The binder covered a patch of a fungal (leotiomyceta) peptidyl-prolyl cis-trans isomerase where a tryptophan, a phenylalanine and an isoleucine formed a hydrophobic surface, bordered by charged side chains and exposed loop backbone. All structures and outcomes described here reflect how a structure prediction model saw the interface, and none was measured in a laboratory.

Target sequence: MPASHTPFQSHEAPNPSVSEAVAHSLPHPARSLTSSPTDQQGTIVVELYTQHAPRTCENFRALAERGYYDNTIFHRIIPDFMVQGGDPTGTGRGGESIYGPKFDDEIHPGLKHTGAGILSMANAGPNTNGSQFFITLAPTPWLDGKHAIFGRVRKGIRVVQRMGLVPTDADDRPRTDVRINRAYVLRGDGGGGGEEGEEEVGGEA

Starting minibinder, 83 residues: MKKKYKLRFFREEDEKFKERVEKILEKFLERLEKHGGERRTMVVKLSDGSLVFLRYDPETKTIDVYFIDKNGYPEKVAELEEE

Predicted complex (target, then binder):
Amino acid sequence: MPASHTPFQSHEAPNPSVSEAVAHSLPHPARSLTSSPTDQQGTIVVELYTQHAPRTCENFRALAERGYYDNTIFHRIIPDFMVQGGDPTGTGRGGESIYGPKFDDEIHPGLKHTGAGILSMANAGPNTNGSQFFITLAPTPWLDGKHAIFGRVRKGIRVVQRMGLVPTDADDRPRTDVRINRAYVLRGDGGGGGEEGEEEVGGEA
Amino acid sequence: MKKKYKLRFFREEDEKFKERVEKILEKFLERLEKHGGERRTMVVKLSDGSLVFLRYDPETKTIDVYFIDKNGYPEKVAELEEE
Repeated sequence: MPASHTPFQSHEAPNPSVSEAVAHSLPHPARSLTSSPTDQQGTIVVELYTQHAPRTCENFRALAERGYYDNTIFHRIIPDFMVQGGDPTGTGRGGESIYGPKFDDEIHPGLKHTGAGILSMANAGPNTNGSQFFITLAPTPWLDGKHAIFGRVRKGIRVVQRMGLVPTDADDRPRTDVRINRAYVLRGDGGGGGEEGEEEVGGEA
Repeated sequence: MKKKYKLRFFREEDEKFKERVEKILEKFLERLEKHGGERRTMVVKLSDGSLVFLRYDPETKTIDVYFIDKNGYPEKVAELEEE
């Protein structure tokens, strides 16, 4: 009876030990999806892969911290594929990064879209990252090498799964908005960030 | 395929693409029937590196057909509805 039931396991998913090594120095945005008039309420906690995609993670963190994602919708949901949001205009054509309208891809060869719950950047071709992101609902290996993976769902995968079941129109837009009430940075339990620096000070360039 | 289906493309497509989608749909329908509707998705890679992604919705009994370009951008291009 061993082994056949590891449904959240993504063997090719980014290794948690690397994420944990920097998790204390980069807060996790958390979101509540409680504003929807549907039953799509809940909190999603993501873990950012700051060692693999440092600029992408900083962009996401900073946009969340300044309220950029607050009250934004997931404007495109394709069941069994992904949920996409992070566009303040809600049109799918908007959103900018903290670095300007676009920034370069941070695609790490060790990161693959191996299963549900992977946090990755939406784009319009190479080196066109702005603010839009998606969370996978299933393996999407055809996106490997084309979209920058920068994190994963740590808590609330069932919230994400319920989002994937909302009715949508012909453009894959939810018929009832699925909205981020607020996105914010988690600081851990009181200053866990910088634990690496405890052993050795100031090595970061 | 004993059931009747209505295939609708949302925009004009060239005839070769339509024929390719129809063949892919036929294969997908056979797979759905074989597995009692449990294998709800199919991805087919095209020669130019783009993809066709198909998804069966058991609530509406429709199949959505997506074209996924070489950058991974999905566009719904057709729908097959059981009648």

The binder met this surface mainly with its β-strands. Its Val43, Leu51, Phe53 and Ile68 gathered around target Trp142, with the last two also touching target Phe81, while its Tyr66 and Pro74 lay against target Ile78. Salt bridges joined binder Arg55 to target Asp80 and binder Lys76 to target Asp172. The binder's stretch from Lys70 to Pro74 added hydrogen bonds to target Arg76, Lys146 and His147.

## Mutant 1: Asn71Tyr and Lys76Arg

The first mutant combined Asn71Tyr with Lys76Arg and underperformed the starting design in silico. In its binder loop, Tyr71 kept the asparagine's contact with target Gly125 and its backbone hydrogen bond to target His147, and also reached target Pro126. On the binder's fifth strand, however, Arg76 lost the salt bridge to target Asp172 and rested against target Ala170, and the binder shifted position. Neither substitution could be blamed separately, and both were dropped.

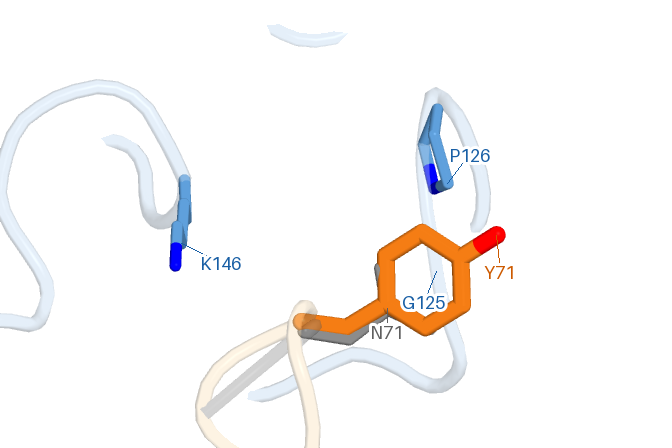
Asn71Tyr beside target Gly125, Pro126 and Lys146, with the old side chain in gray, the new one in orange and target residues in blue. The close-ups each come from a single predicted structure, whose polar contacts are dashed; some don't hold up in repeat predictions, and the text doesn't count them.

## Mutant 2: Lys76Gly

Lys76Gly was predicted to weaken binding greatly relative to the starting design. The lysine had paired with target Asp172, and with glycine in its place the binder could not be reliably positioned. The lost charge need not have been the main cause: glycine is a poor strand former, and it may have loosened the strand that also carried binder Tyr73 and Pro74. The lysine stayed.

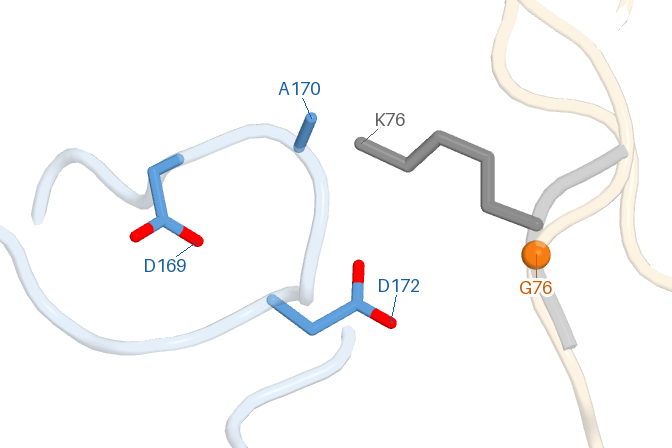
Lys76Gly near target Asp169, Ala170 and Asp172.

## Mutant 3: Lys23Glu

With Lys23Glu, the modelled interaction was essentially as strong as in the starting design. This position lay in the binder's first helix, and neither side chain made a lasting contact with the target, which probably explains why reversing the charge mattered so little. The substitution was not kept.

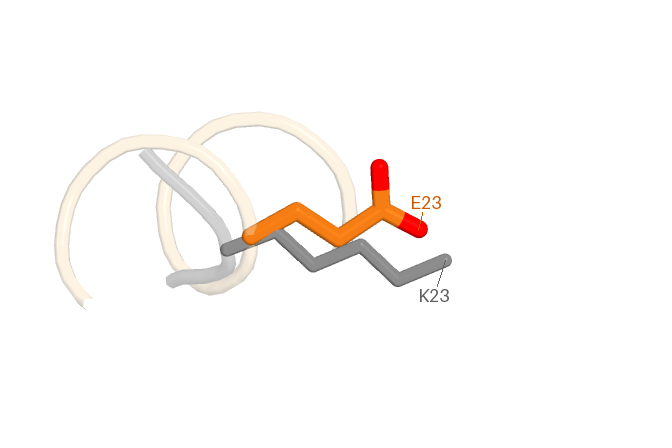
Lys23Glu on the binder, with no target residue near enough to be drawn.

## Mutant 4: Phe53Tyr and Arg55His

Phe53Tyr and Arg55His together had a strongly negative predicted effect on the starting design. Both sat on the binder's third strand, where Phe53 had touched target Phe81 and Trp142, and Arg55 had lain along target Pro79 and Asp80, forming a salt bridge with the latter. The mutant had no dependable binding mode and was discarded. Tyrosine may have pushed a hydroxyl into a hydrophobic contact, while histidine, shorter and mostly uncharged, would be a poor stand-in for arginine. Either could have been responsible.

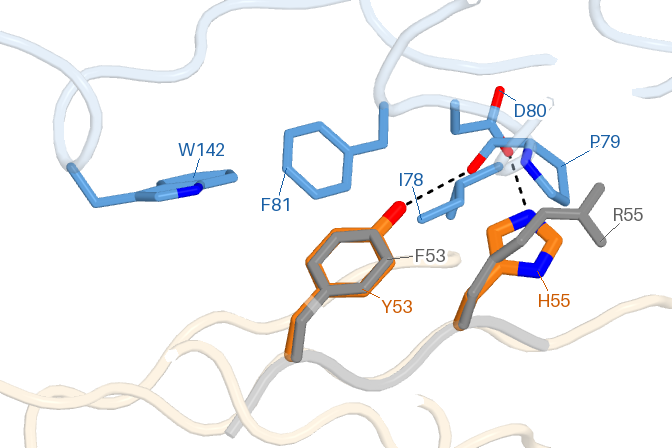
Phe53Tyr and Arg55His with target Ile78, Pro79, Asp80, Phe81 and Trp142.

## Mutant 5: Arg55His and Lys76Arg

When Arg55His was paired with Lys76Arg, the modelled interaction became much weaker, and the starting design remained the best design so far. The substitutions altered the binder's side of the salt bridges to target Asp80 and Asp172, and no trustworthy arrangement of the complex emerged. Since this mutant shared Arg55His with the previous one, suspicion fell on the histidine, although it had not been tested alone.

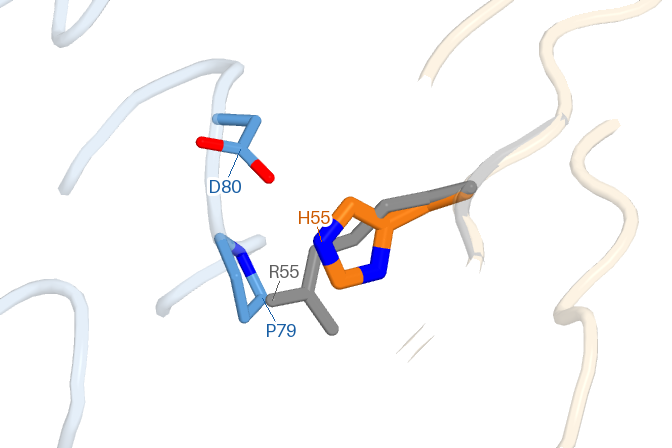
Arg55His near target Pro79 and Asp80, with the mutant superimposed on the earlier design's pose.

## Mutant 6: Thr41Val and Lys45Gln

A mutant carrying Thr41Val and Lys45Gln outperformed the starting design in silico. Both positions belonged to the binder's second strand. Val41 rested against target Asp80 as the threonine had, and position 45 made no consistent target contact before or after. The new feature was a salt bridge from the neighbouring binder Arg40 to target Asp80.

Valine keeps threonine's branched, strand-friendly shape while replacing its hydroxyl with a methyl group, and it may have helped to orient Arg40. Removing the charge at position 45 could also have contributed, so the credit belonged to the pair. Both were carried forward in the new best design so far.

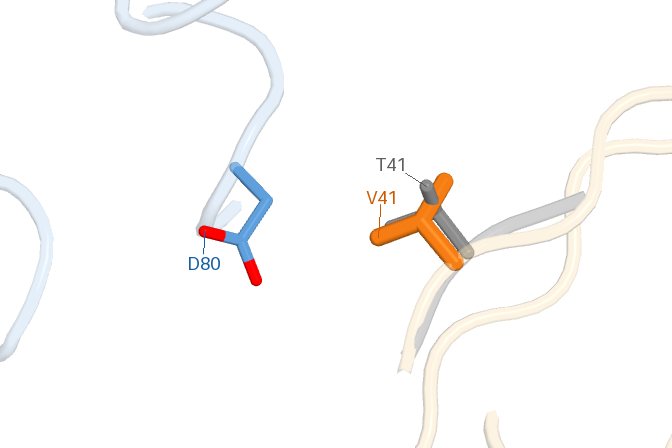
Thr41Val next to target Asp80.

## Mutant 7: Ile68Val and Lys70Ala

The predicted effect of Ile68Val with Lys70Ala was large and negative against the best design so far. On the binder's fourth strand, Ile68 had fitted against target Phe81 and Trp142, whereas valine, one carbon smaller, only grazed the tryptophan. In the adjoining loop, Lys70 had made a backbone hydrogen bond to target Lys146, which Ala70 scarcely reached. Alanine has the same backbone groups, so the lost bond suggested that the loop sat differently, perhaps because the packing beside it had thinned. Neither substitution was retained.

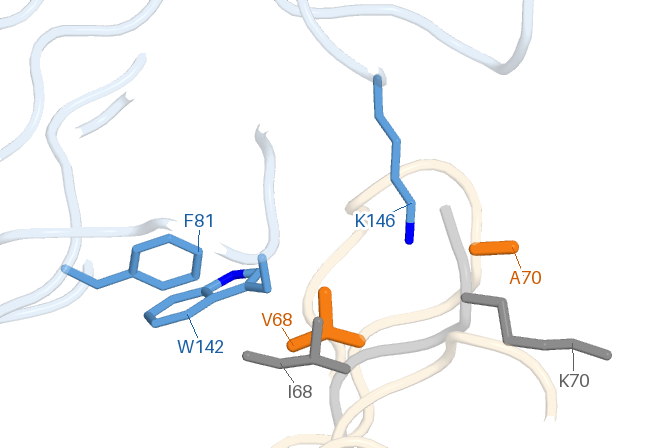
Ile68Val and Lys70Ala with target Phe81, Trp142 and Lys146.

## Mutant 8: Arg40Tyr and Arg55Leu

Arg40Tyr and Arg55Leu produced a mutant that underperformed the best design so far by a wide margin in silico. Both binder arginines had formed salt bridges with target Asp80, and without them the prediction found no convincing placement for the binder. Tyrosine and leucine offer packing surface but no positive charge, so the result suggested that this acidic edge needed a charged partner. Both arginines stayed.

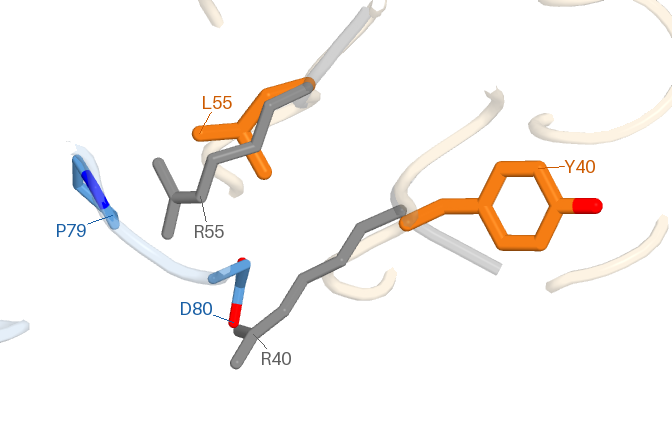
Arg40Tyr and Arg55Leu near target Pro79 and Asp80, with the mutant overlaid on the earlier design's pose.

## Mutant 9: Val41Asn

Val41Asn made the modelled interaction far weaker than that of the best design so far. Valine had touched target Asp80, but the mutant's position was too uncertain for contacts to be assigned. Polarity alone was an unlikely explanation, because threonine had been accommodated here. Threonine and valine both branch at the β-carbon and favor strands, whereas asparagine does neither, so local shape probably mattered more. Val41 was kept.

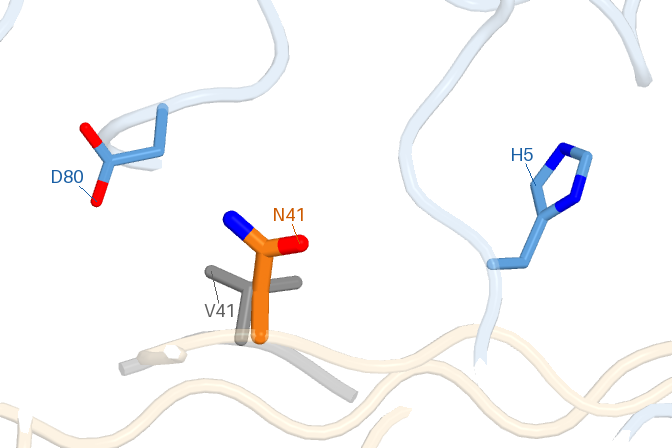
Val41Asn with target His5 and Asp80.

## Mutant 10: Leu51His

On its own, Leu51His was predicted to strengthen binding over the best design so far. From the binder's third strand, both leucine and histidine lay against target Trp142, so the contacts alone did not explain the gain. A flat imidazole ring may have suited the tryptophan's indole better, while tolerating partial exposure to water. His51 joined Val41 and Gln45 in the best design so far.

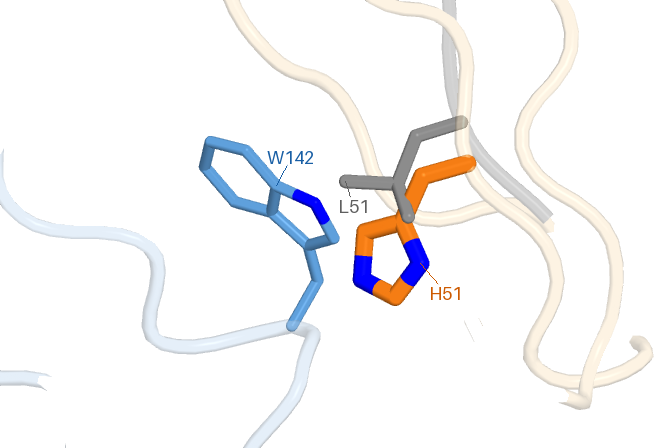
Leu51His beside target Trp142.

## Mutant 11: Asn71Tyr and Lys76Arg

Asn71Tyr and Lys76Arg came up again, now on the updated design, and their predicted effect was neutral. Binder Tyr71 once more added target Pro126 to the existing contacts with Gly125 and His147. Binder Arg76 gave up the lysine's salt bridge and only brushed target Ala170 and Asp172. The same pair had been unfavorable in the starting design, so its cost appeared to depend on the surrounding sequence. It was not adopted.

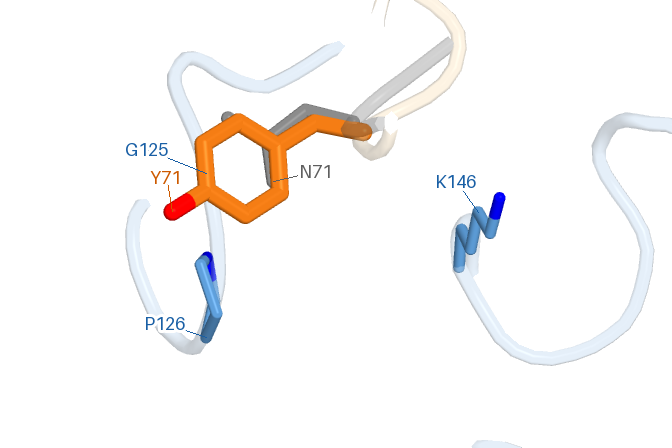
Asn71Tyr alongside target Gly125, Pro126 and Lys146.

## Mutant 12: Lys76Arg

Lys76Arg alone performed about as well in silico as the best design so far. The binder shifted, and the salt bridge to target Asp172 gave way to glancing contacts with target Asp169, Ala170 and Asp172. Arginine thus preserved the charge without reproducing the lysine's interaction, which seemed dispensable in this design. Comparison with the previous mutant also implied that Tyr71 had added little. Binder Lys76 remained.

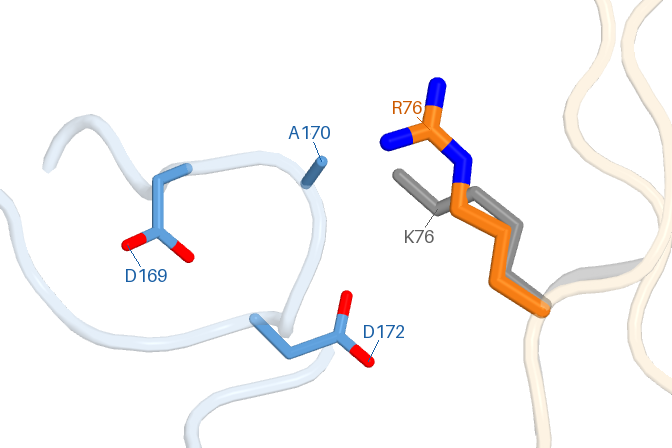
Lys76Arg near target Asp169, Ala170 and Asp172, with the old binder superimposed on the new pose.

## Mutant 13: Arg55Pro

Compared with the best design so far, Arg55Pro was predicted to weaken binding sharply. Proline hardly reached target Pro79 and Asp80, where arginine had supplied packing and a salt bridge, and the binder moved. Binder Arg39 replaced Arg40 as a salt-bridge partner of target Asp80, and binder Phe53 also came against that aspartate. Farther away, binder Asn71 and Tyr73 lost their packing against target Gly125 and Arg76, respectively. Proline lacks a backbone amide hydrogen and probably distorted the third strand as well as removing a charge. The mutant was set aside.

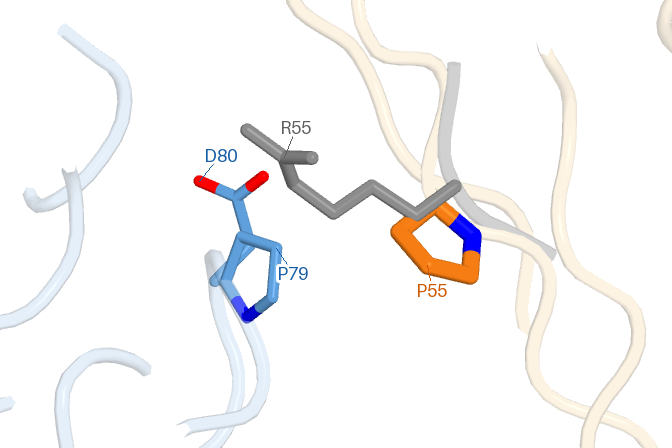
Arg55Pro near target Pro79 and Asp80, with the old binder overlaid on the new pose.

## Mutant 14: Tyr73Glu and Lys76Glu

Tyr73Glu and Lys76Glu left the modelled interaction roughly level with the best design so far. On the binder's fifth strand, Glu73 traded the tyrosine's hydrogen bond and packing with target Arg76 for a salt bridge to the same residue. Glu76 placed a negative charge near target Asp172, where lysine had formed an attractive pair. A gain at one site may have offset a loss at the other, or both positions may simply have been tolerant. Neither substitution was carried forward.

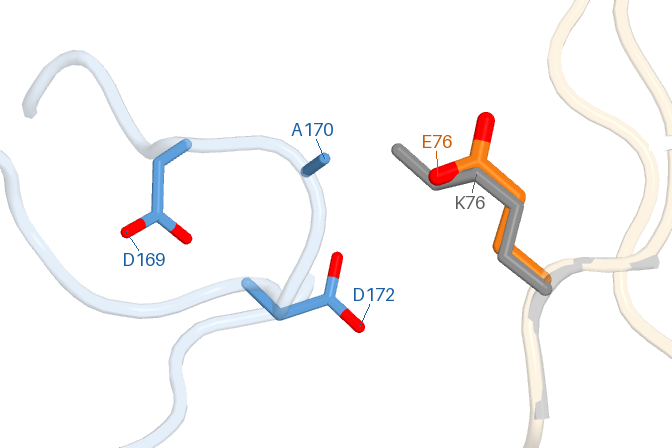
Lys76Glu with target Asp169, Ala170 and Asp172.

## Mutant 15: Gly49Asp and Tyr73Asn

With Gly49Asp and Tyr73Asn, the modelled interaction became stronger than in the best design so far. Gly49, on the binder's third strand, had made only marginal contact with target Lys146, whereas aspartate formed both a salt bridge and a backbone hydrogen bond with it. Binder Asn73 gave up the tyrosine's contacts with target Arg76 and instead hydrogen-bonded to the backbone of target Asn123. Either the new charge pair or the shorter polar side chain could have helped, and their contributions were not separated. Both were kept.

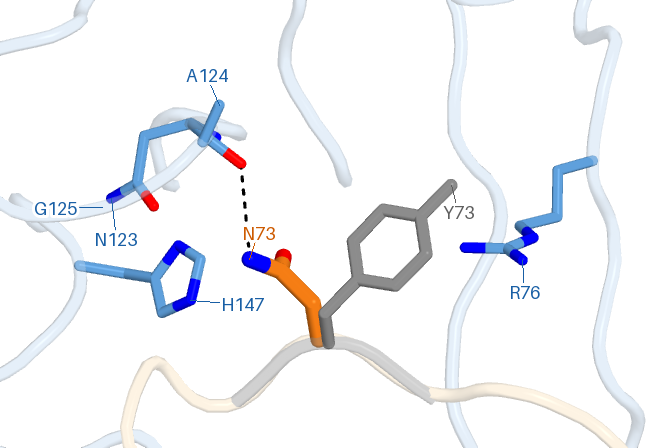
Tyr73Asn among target Arg76, Asn123, Ala124, Gly125 and His147.

## What the predictions favored

Mutant 15 was the best design overall and far outperformed the starting design in silico. It carried Thr41Val, Lys45Gln, Gly49Asp, Leu51His and Tyr73Asn, and its interface was predicted with confidence.

Final sequence: MKKKYKLRFFREEDEKFKERVEKILEKFLERLEKHGGERRVMVVQLSDDSHVFLRYDPETKTIDVYFIDKNGNPEKVAELEEE

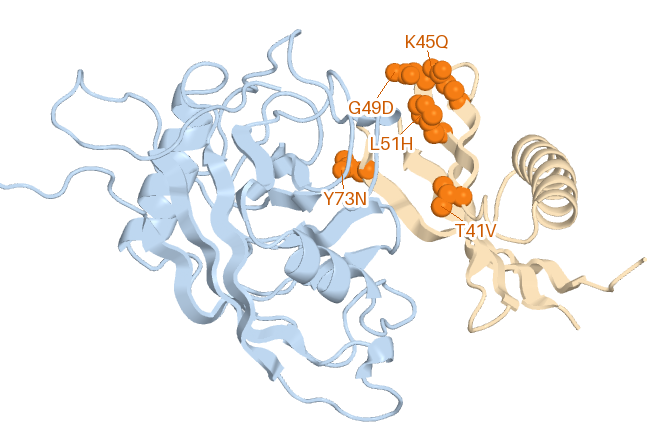
The whole final complex, with the target in pale blue, the binder in pale orange and the side chains that differ from the start as orange spheres.

At the centre of the site, the predictions favored close packing over target Ile78, Phe81 and Trp142, supplied by binder Val43, His51, Phe53, Tyr66, Ile68 and Pro74. Histidine in place of leucine at position 51 was the only gain traced to a single substitution. Phenylalanine at 53 and isoleucine at 68 looked safest left in place, though their replacements were tested only in pairs. Binder positions 43, 66 and 74 were never varied.

Around that centre, the predictions favored positive charge facing target Asp80, from binder Arg55 and Arg40, with a β-branched residue such as valine at binder position 41. Every mutant that lost Arg55 had much weaker predicted binding. They also favored the combination of binder Asp49 opposite target Lys146 and binder Asn73 near the backbone of target Asn123, with the binder loop at 70 and 71 keeping its backbone hydrogen bonds. Binder position 76 was more forgiving in the later designs, where long side chains were tolerated even without the salt bridge to target Asp172.

The changes to avoid, according to these predictions, were stripping the arginines from around target Asp80, shrinking binder residues 68 and 70 together, and placing poor strand formers at three positions in the binder's sheet: asparagine at 41, proline at 55 and glycine at 76.